Student: The target is the guanine nucleotide exchange factor MSS4 homolog from Tetranychidae: MEQAAQSDVVQFNESKIICKKCSCLILRPKQAKFIEKKIELPVVATRKDEDCVKEVLNNHLLVESIYTYENMGFSNTVEGVKYLVCAECEYGPVGCMNNNEKTSFLSLDRVIQEKE

The starting binder is an antibody Fv: VH: QVQLKESGPDLVQPSQTLSLTCTVSGFSLRIFAVHWVRQPPGKGLEWVGTLDVDDETAYNSALKSRLSISRDTSKNQVFLKLSSLETEDTAMYYCTRGGGGGGPNRVLDYWGQGTSVTVSS VL: DIQMTQTTSSLSASLGDRVTFSCRASQDIDKELNWYQQKPDGTVKLLIFYASILQSGVPSRFSGSGSGTDYSLTIANLEQEDFATYFCQQGYSYPFTFGSGTKLEIK

Predicted structure:
């Protein structure tokens, strides 16, 4: 009987998290848990008419309070979901939040984990 | 740098409509909502209302029947209209950004300098 | 509507003192409580949000605490620029509401 207990290992970000475009601080160290979850996000738009192209991302940080973020903006609601963008430069989407306004997912592929 | 600036008439008459403009820079109205807050002379701060990034309004209950908040995101402007003015509407009017500390629309993190409005005949 | 009560309208204190401002909500607001400073010239700035989180650029001598209905703001080592009026505001539900303010007068 194979039962993978992947969620038994909880790890927090050891590095601060910064914006890919402007390098502003998004999360301080040890603020959010790594999670593997299939989440569909719009691609980072490079054209005005490319607003519905999406991709699936698997590696995120689970952020349990919106007040944990340093420089995060939240988009208008699209189909029950708000998207996360850099508050300084509007780069994104870097994650998503449902309309509960509490928990959110910050996608690791859309940010930089800054090591020294 | 985040900035908000209020503009509009400083003297208006009762029964007229107050029209104020908040011009913003250093942030996007697509990401951050703007709130209006007023302060009658010698009194405390009173929340007036907001239009959120979903274009949903929330208004002070006492002002709701006379109040309209709208925006033009392409011009970085938010508008306050308050109809059927009374002398009690005399106040300093501020616009302020909702979204402090990475939170949405619950925290008023940057404030304009305010604009003084007197309602007098 | 949620009523926010600041029962003390003014406080007097000396430079270097520690002062505490109180704010009570008419219901549990789940730490959705913010503190603002208004200078005599009318400028307003955010000090503390979510009961205890210090806004960027605000000196560390400012701190906030509380939960449920009871909240407080503390200023340690009072300085000349701290002469101002302090307002609490709930962000728990619309309509947002402010306390009536407490004016700090430095002796």
């Amino acid at each position: 009987m194979e039962q993978a207990a992947q969620s038994d290992v909880v790890q927090f970000n050891e590095s601060k998290i910064i914006c890919k475009k402007c390098s502003c601080l998004i999360l301080r160290p040890k603020q959010a848990k790594f999670i593997e979850k299939k989440i569909e996000l719009p691609v980072v738009a490079t054209r005005k008419d490319e607003d519905c192209v999406k991709e699936v991302l698997n590696n995120h940080l689970l952020v349990e309070s919106i007040y944990t973020y340093e420089n995060m903006g939240f988009s208008n609601t699209v189909e029950g979901v708000k998207y996360l963008v850099c508050a300084e430069c509007e780069y994104g989407p870097v994650g998503c939040m449902n309309n509960n306004e509490k928990t959110s997912f910050l996608s690791l592929d859309r940010v930089i984990q800054e090591k020294e | 740098q985040v900035q908000l600036k209020e503009s509009g008439p400083d003297l208006v008459q009762p029964s007229q409509t107050l029209s104020l403009t908040c011009t913003v820079s250093g942030f996007s109205l697509r990401i951050f909502a703007v709130h209006w807050v007023r302060q009658p002379p010698g009194k405390g701060l009173e929340w007036v209302g907001t239009l959120d990034v979903d274009d949903e309004t929330a208004y002070n209950s006492a002002l709701k029947s006379r109040l309209s908040i709208s925006r033009d995101t392409s011009k970085n402007q938010v508008f306050l209209k308050l109809s059927s003015l009374e002398t009690e509407d005399t106040a300093m009017y501020y616009c302020t950004r909702g979204g402090g500390g990475g939170g949405p629309n619950r925290v008023l993190d940057y404030w304009g300098q305010g604009t003084s409005v007197t309602v007098s005949s | 509507d949620i009523q926010m009560t600041q029962t003390t309208s003014s406080l007097s204190a000396s430079l270097g003192d520690r002062v505490t401002f109180s704010c009570r909500a008419s219901q549990d607001i789940d730490k959705e409580l913010n503190w603002y400073q208004q200078k005599p010239d009318g400028t307003v700035k955010l000090l503390i949000f979510y009961a205890s989180i210090l806004q960027s650029g605000v000196p560390s001598r400012f701190s906030g605490s509380g939960s449920g209905t009871d909240y407080s703001l503390t200023i340690a080592n009072l300085e000349q620029e701290d002469f101002a009026t302090y307002f609490c505001q709930q962000g728990y539900s619309y309509p947002f509401t402010f306390g009536s303010g407490t004016k700090l007068e430095i002796k």

Where do they meet?

Tutor: Binder residues are marked HC or LC, for heavy or light chain, and numbered sequentially along each; unmarked residues are the target's. Every structure and outcome here is computed, with no experimental check.

The site includes helical Ile66 and Tyr67, strand residues such as Gly73, Phe74 and Val85, and neighbouring loops. LC Glu32, Phe49 and Tyr50 gather around Tyr67. HC Ile31 rests on Gly73, Val85 and Glu90, while HC Asp54 hydrogen-bonds to Thr77 and pairs with Lys82. Each candidate is compared with the incumbent, the best design so far.

Student: True or false: HC Arg30Leu outperforms the starting design.

Tutor: False, it is predicted to underperform. In CDR-H1, the arginine only grazes Ser75, Asn76 and Glu90. Leucine gains a backbone-to-backbone hydrogen bond with Asn76, so the contacts don't explain the decline. The starting design stays.

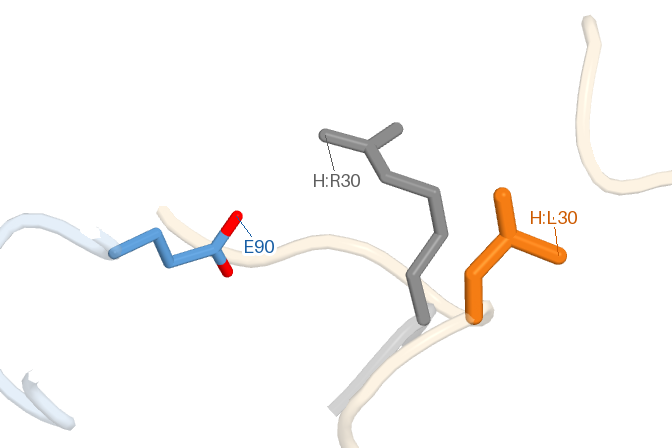
HC Arg30Leu near Glu90, with the old side chain gray, the new one orange and target residues blue. Dashes in these pictures mark polar contacts in a single prediction; some don't hold up in repeat predictions, and the text doesn't count them.

Student: Suppose LC Glu32Trp is present. Is this a poorer binder?

Tutor: Yes, far poorer in the prediction. This CDR-L1 glutamate hydrogen-bonds to Tyr67 and lies against it. With tryptophan, no reliable binding arrangement emerges. The bulky ring may not fit, and it cannot accept a hydrogen bond as a carboxylate does.

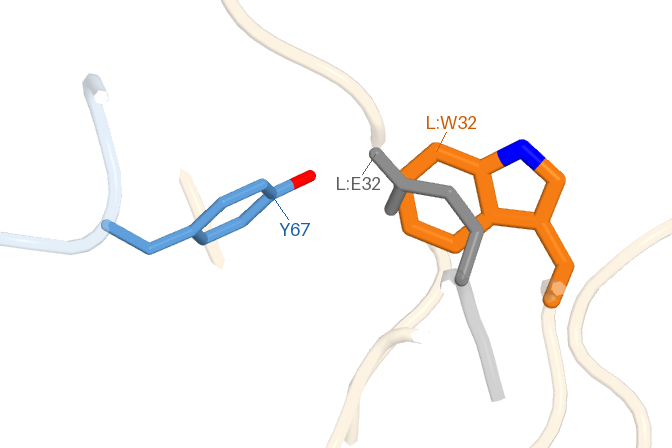
LC Glu32Trp beside Tyr67.

Student: How do you rate HC Ser28Arg, Arg30Met and Pro104Tyr together?

Tutor: Most likely very harmful. HC Arg28 replaces serine's hydrogen bond to Glu90 with a salt bridge, and HC Met30 finds no lasting contact. In CDR-H3, HC Pro104 sits against Ile66 and Phe74, whereas tyrosine keeps only Ile66. Proline's compact, rigid ring may suit that hydrophobic patch better, though the blame cannot be separated.

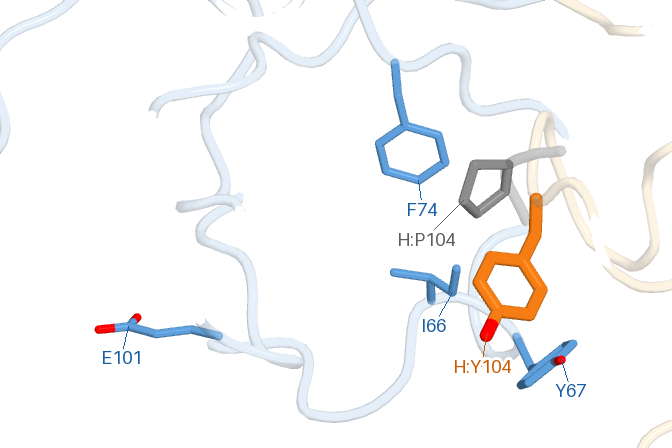
HC Pro104Tyr with Ile66, Tyr67, Phe74 and Glu101.

Student: After HC Phe32Trp, Pro104Arg and Arg106His, does binding go down?

Tutor: Yes, predicted binding falls. HC Trp32 contacts Ala87 as phenylalanine does. HC Arg104 keeps Ile66 but trades Phe74 for Tyr67. HC His106, usually uncharged, loses arginine's salt bridge to Glu101 and only brushes Tyr67. Either loss could contribute.

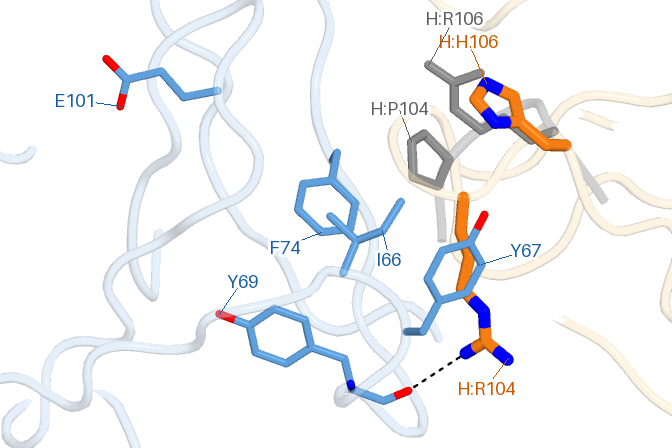
HC Pro104Arg and Arg106His with Ile66, Tyr67, Tyr69, Phe74 and Glu101.

Student: Does a candidate with HC Pro104Asp, LC Glu32Ile and LC Phe49Ile gain or lose affinity?

Tutor: It loses predicted affinity. HC Asp104 leaves Ile66 and Phe74 to hydrogen-bond with Tyr67. LC Ile32 loses glutamate's hold on Tyr67, although LC Ile49 still touches that ring. The binder shifts, gaining hydrogen bonds to Asn71 and Ala87 but losing those from HC Asp54 to Thr77. The new bonds apparently fail to compensate, and the starting design remains the incumbent.

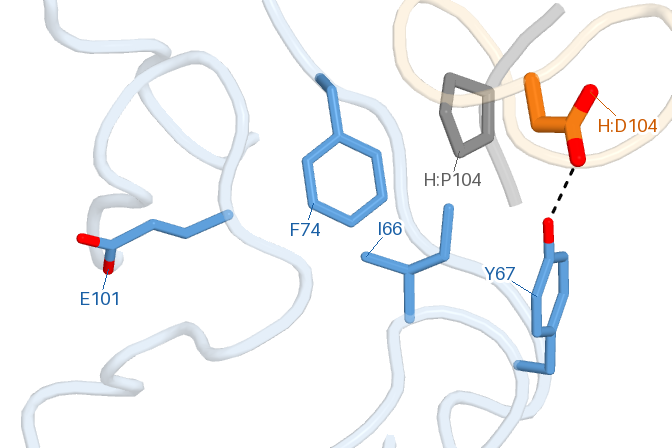
HC Pro104Asp with Ile66, Tyr67, Phe74 and Glu101.

Student: Do HC Arg30Leu, HC Glu56Asp and LC Ile53Lys leave affinity intact?

Tutor: Predicted affinity actually increases, making this the incumbent. In CDR-L2, LC Ile53 scarcely reaches Tyr67. Lysine's long, positive side chain hydrogen-bonds to the backbone of Tyr67 and Thr68 and forms a salt bridge with Glu70. HC Leu30 lies against Asn76 and bonds to its backbone, neither residue at HC 56 makes steady contact, and LC Phe49 loosens from Tyr67. Lysine is a plausible source of the gain, but it isn't isolated.

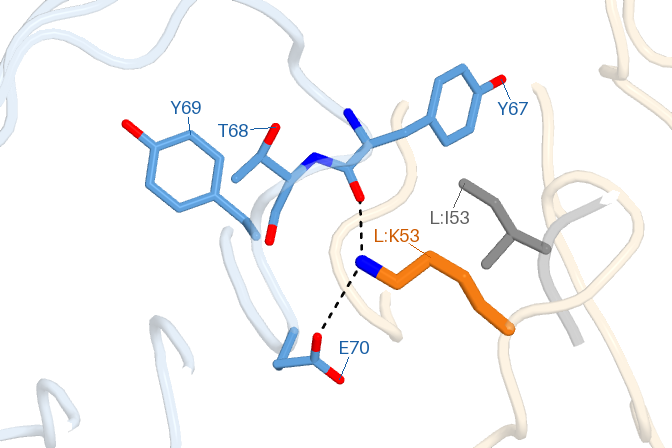
LC Ile53Lys with Tyr67, Thr68, Tyr69 and Glu70.

Student: True or false: adding HC Phe32Tyr and LC Glu32Asp beats the incumbent.

Tutor: False, it is predicted to fall far behind. HC Tyr32 hydrogen-bonds to the Ala87 backbone but gives up phenylalanine's packing against Gly73 and Ala87. The shorter LC Asp32 keeps the hydrogen bond to Tyr67 without lying against it. Both retain or gain polar contact while losing close fit, which may be the cost.

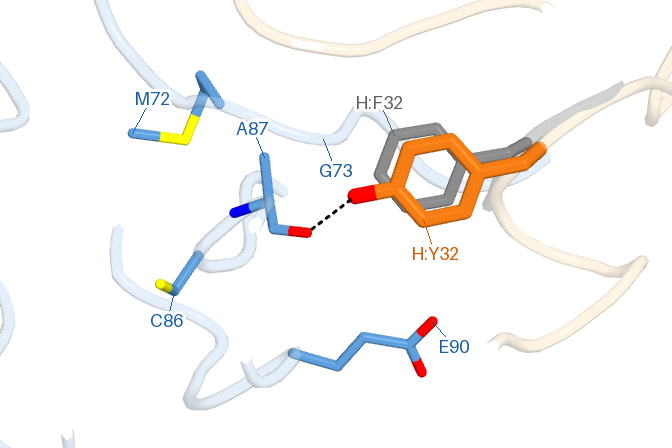
HC Phe32Tyr with Met72, Gly73, Cys86, Ala87 and Glu90.

Student: Suppose HC Leu30Arg restores the original residue. Is the binder poorer?

Tutor: Yes, the prediction is poorer. Arginine loses the packing and backbone bond with Asn76. Across the interface, LC Lys53 loses its links to Thr68 and Glu70, although HC Ser28 gains a hydrogen bond to Glu90. Leucine helps here yet hurts in the starting design, so its value seems to depend on the other substitutions. It stays.

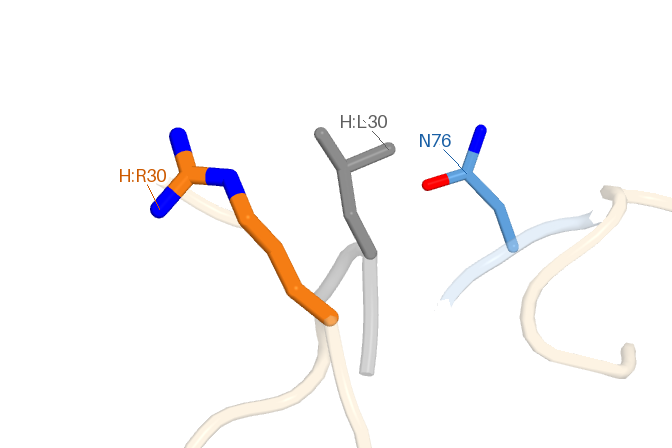
HC Leu30Arg beside Asn76.

Student: How do you rate HC Gly103Tyr with LC Lys53Ile?

Tutor: Very harmful, most likely. No dependable complex is predicted. Isoleucine cannot supply lysine's bonds to Tyr67, Thr68 and Glu70, and a large ring replacing HC Gly103, which skims Tyr67, may crowd or reshape CDR-H3. Either could be responsible.

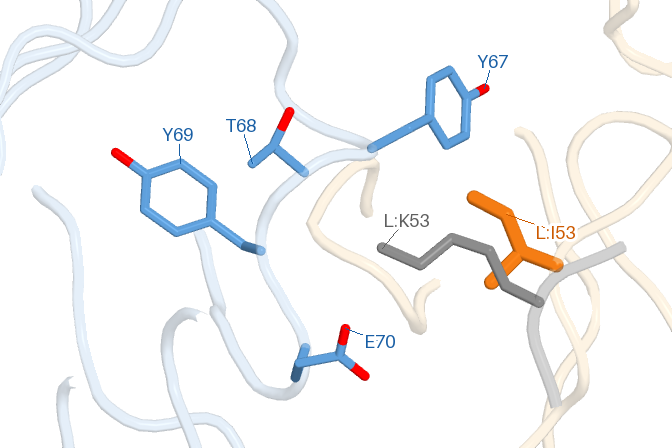
LC Lys53Ile with Tyr67, Thr68, Tyr69 and Glu70.

Student: After LC Phe49Trp, does binding go down?

Tutor: No, predicted binding goes up, and this becomes the incumbent. At this framework position, phenylalanine now makes only glancing contact with Tyr67. Tryptophan lies against both Tyr67 and Glu70, and HC Phe32 gains contact with Glu90. The broader ring probably fills space that phenylalanine leaves open.

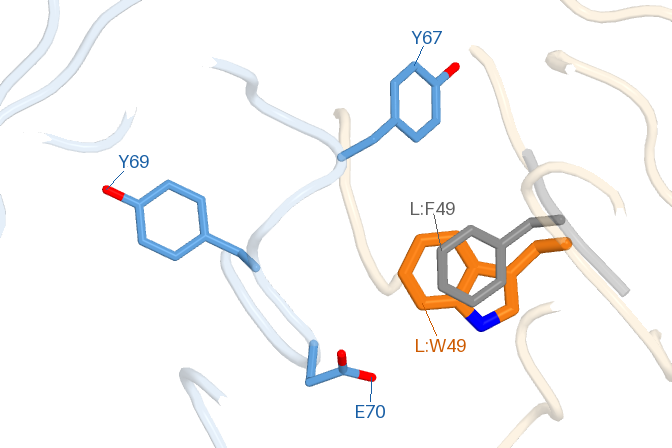
LC Phe49Trp with Tyr67, Tyr69 and Glu70.

Student: Does HC Leu30Tyr with LC Gly91Val gain or lose affinity?

Tutor: It gains predicted affinity, and both substitutions carry forward. HC Tyr30 keeps leucine's packing and backbone bond with Asn76. In CDR-L3, LC Val91 just reaches Tyr67, where glycine has no steady contact. HC Ile31 also settles against Glu90, and HC Val53 against Ser75. That suggests a snugger overall fit, without crediting either substitution alone.

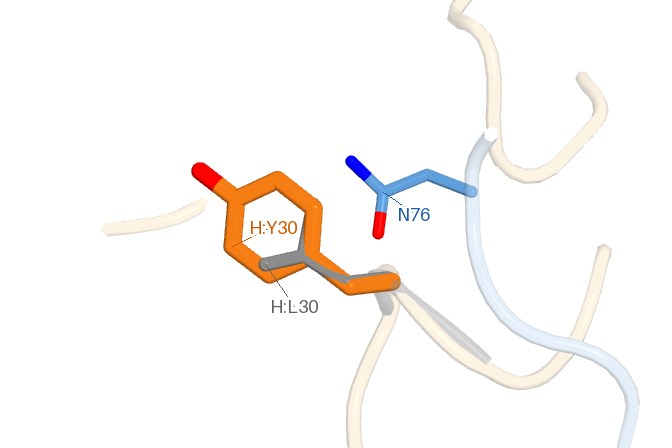
HC Leu30Tyr beside Asn76.

Student: Do HC Val53Ile and LC Lys53Ile leave affinity intact?

Tutor: No, predicted affinity drops sharply, with no trustworthy binding arrangement. In CDR-H2, HC Val53 fits against Ser75 and Asn76, where an extra carbon might crowd. But removing LC Lys53 is common to this collapse and the earlier one with HC Gly103Tyr, making it the stronger suspect.

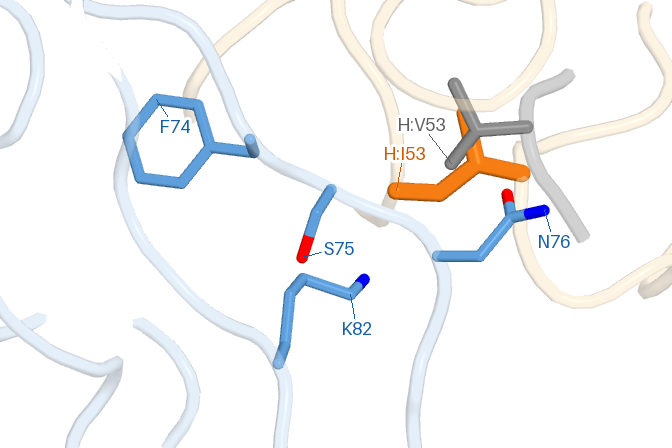
HC Val53Ile with Phe74, Ser75, Asn76 and Lys82.

Student: True or false: HC Val53Thr with LC Tyr50Leu outperforms the incumbent.

Tutor: False, it is expected to underperform. Threonine resembles valine in shape but is more polar, and it keeps Asn76 while losing Ser75. LC Leu50 still contacts Tyr67, though without tyrosine's flat aromatic face. Either change may weaken the fit.

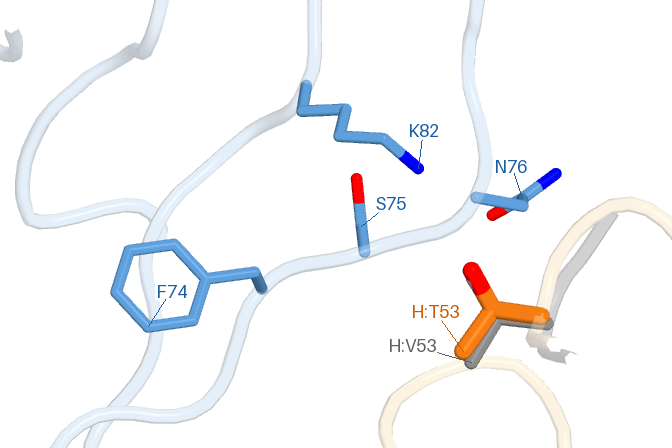
HC Val53Thr with Phe74, Ser75, Asn76 and Lys82.

Student: Suppose HC Tyr30Arg, HC Gly101Pro and LC Lys53Asn are present. Is the binder poorer?

Tutor: Yes, much poorer by prediction. HC Arg30 loses tyrosine's hold on Asn76. HC Gly101 forms backbone hydrogen bonds with Asn71 and Met72; proline, which restricts the backbone and lacks an amide hydrogen, loses them, although HC Gly100 picks up Met72. Short, neutral LC Asn53 lacks lysine's hydrogen bonds and salt bridge. Several anchors go together, so their costs cannot be separated.

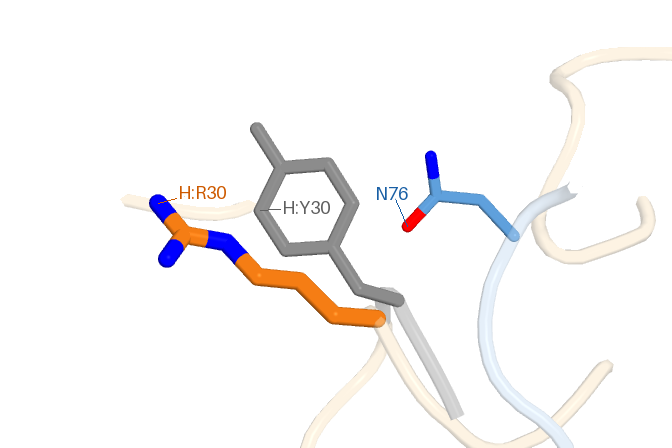
HC Tyr30Arg beside Asn76.

Student: Which design is best overall?

Tutor: The one carrying HC Arg30Tyr and Glu56Asp with LC Phe49Trp, Ile53Lys and Gly91Val. It is predicted to bind far better than the start, with a confidently modelled interface.

Its sequence is: VH: QVQLKESGPDLVQPSQTLSLTCTVSGFSLYIFAVHWVRQPPGKGLEWVGTLDVDDDTAYNSALKSRLSISRDTSKNQVFLKLSSLETEDTAMYYCTRGGGGGGPNRVLDYWGQGTSVTVSS VL: DIQMTQTTSSLSASLGDRVTFSCRASQDIDKELNWYQQKPDGTVKLLIWYASKLQSGVPSRFSGSGSGTDYSLTIANLEQEDFATYFCQQVYSYPFTFGSGTKLEIK

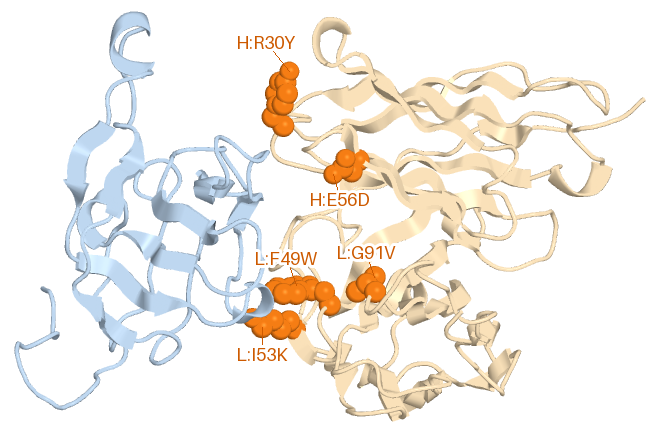
The final complex, with the target pale blue, the binder pale orange and side chains that differ from the start as orange spheres.

Student: What does this target want from a binder?

Tutor: The predictions favor surrounding Tyr67 with aromatic LC Trp49 and Tyr50 and the long, acidic LC Glu32, while positive LC Lys53 reaches the nearby backbone and Glu70.

On the heavy chain, they favor hydrophobic HC Ile31 and Phe32 over Gly73, and compact HC Pro104 against Ile66 and Phe74. Near Asn76, they favor HC Val53 and, with LC Lys53 present, tyrosine or leucine at HC 30. The best design also keeps HC Gly101 for backbone bonding and acidic HC Asp54 for Thr77 and Lys82, though neither is tested alone.

They disfavor tryptophan at LC 32 and combinations that remove LC Lys53, replace HC Pro104 or trade close packing for a new polar contact.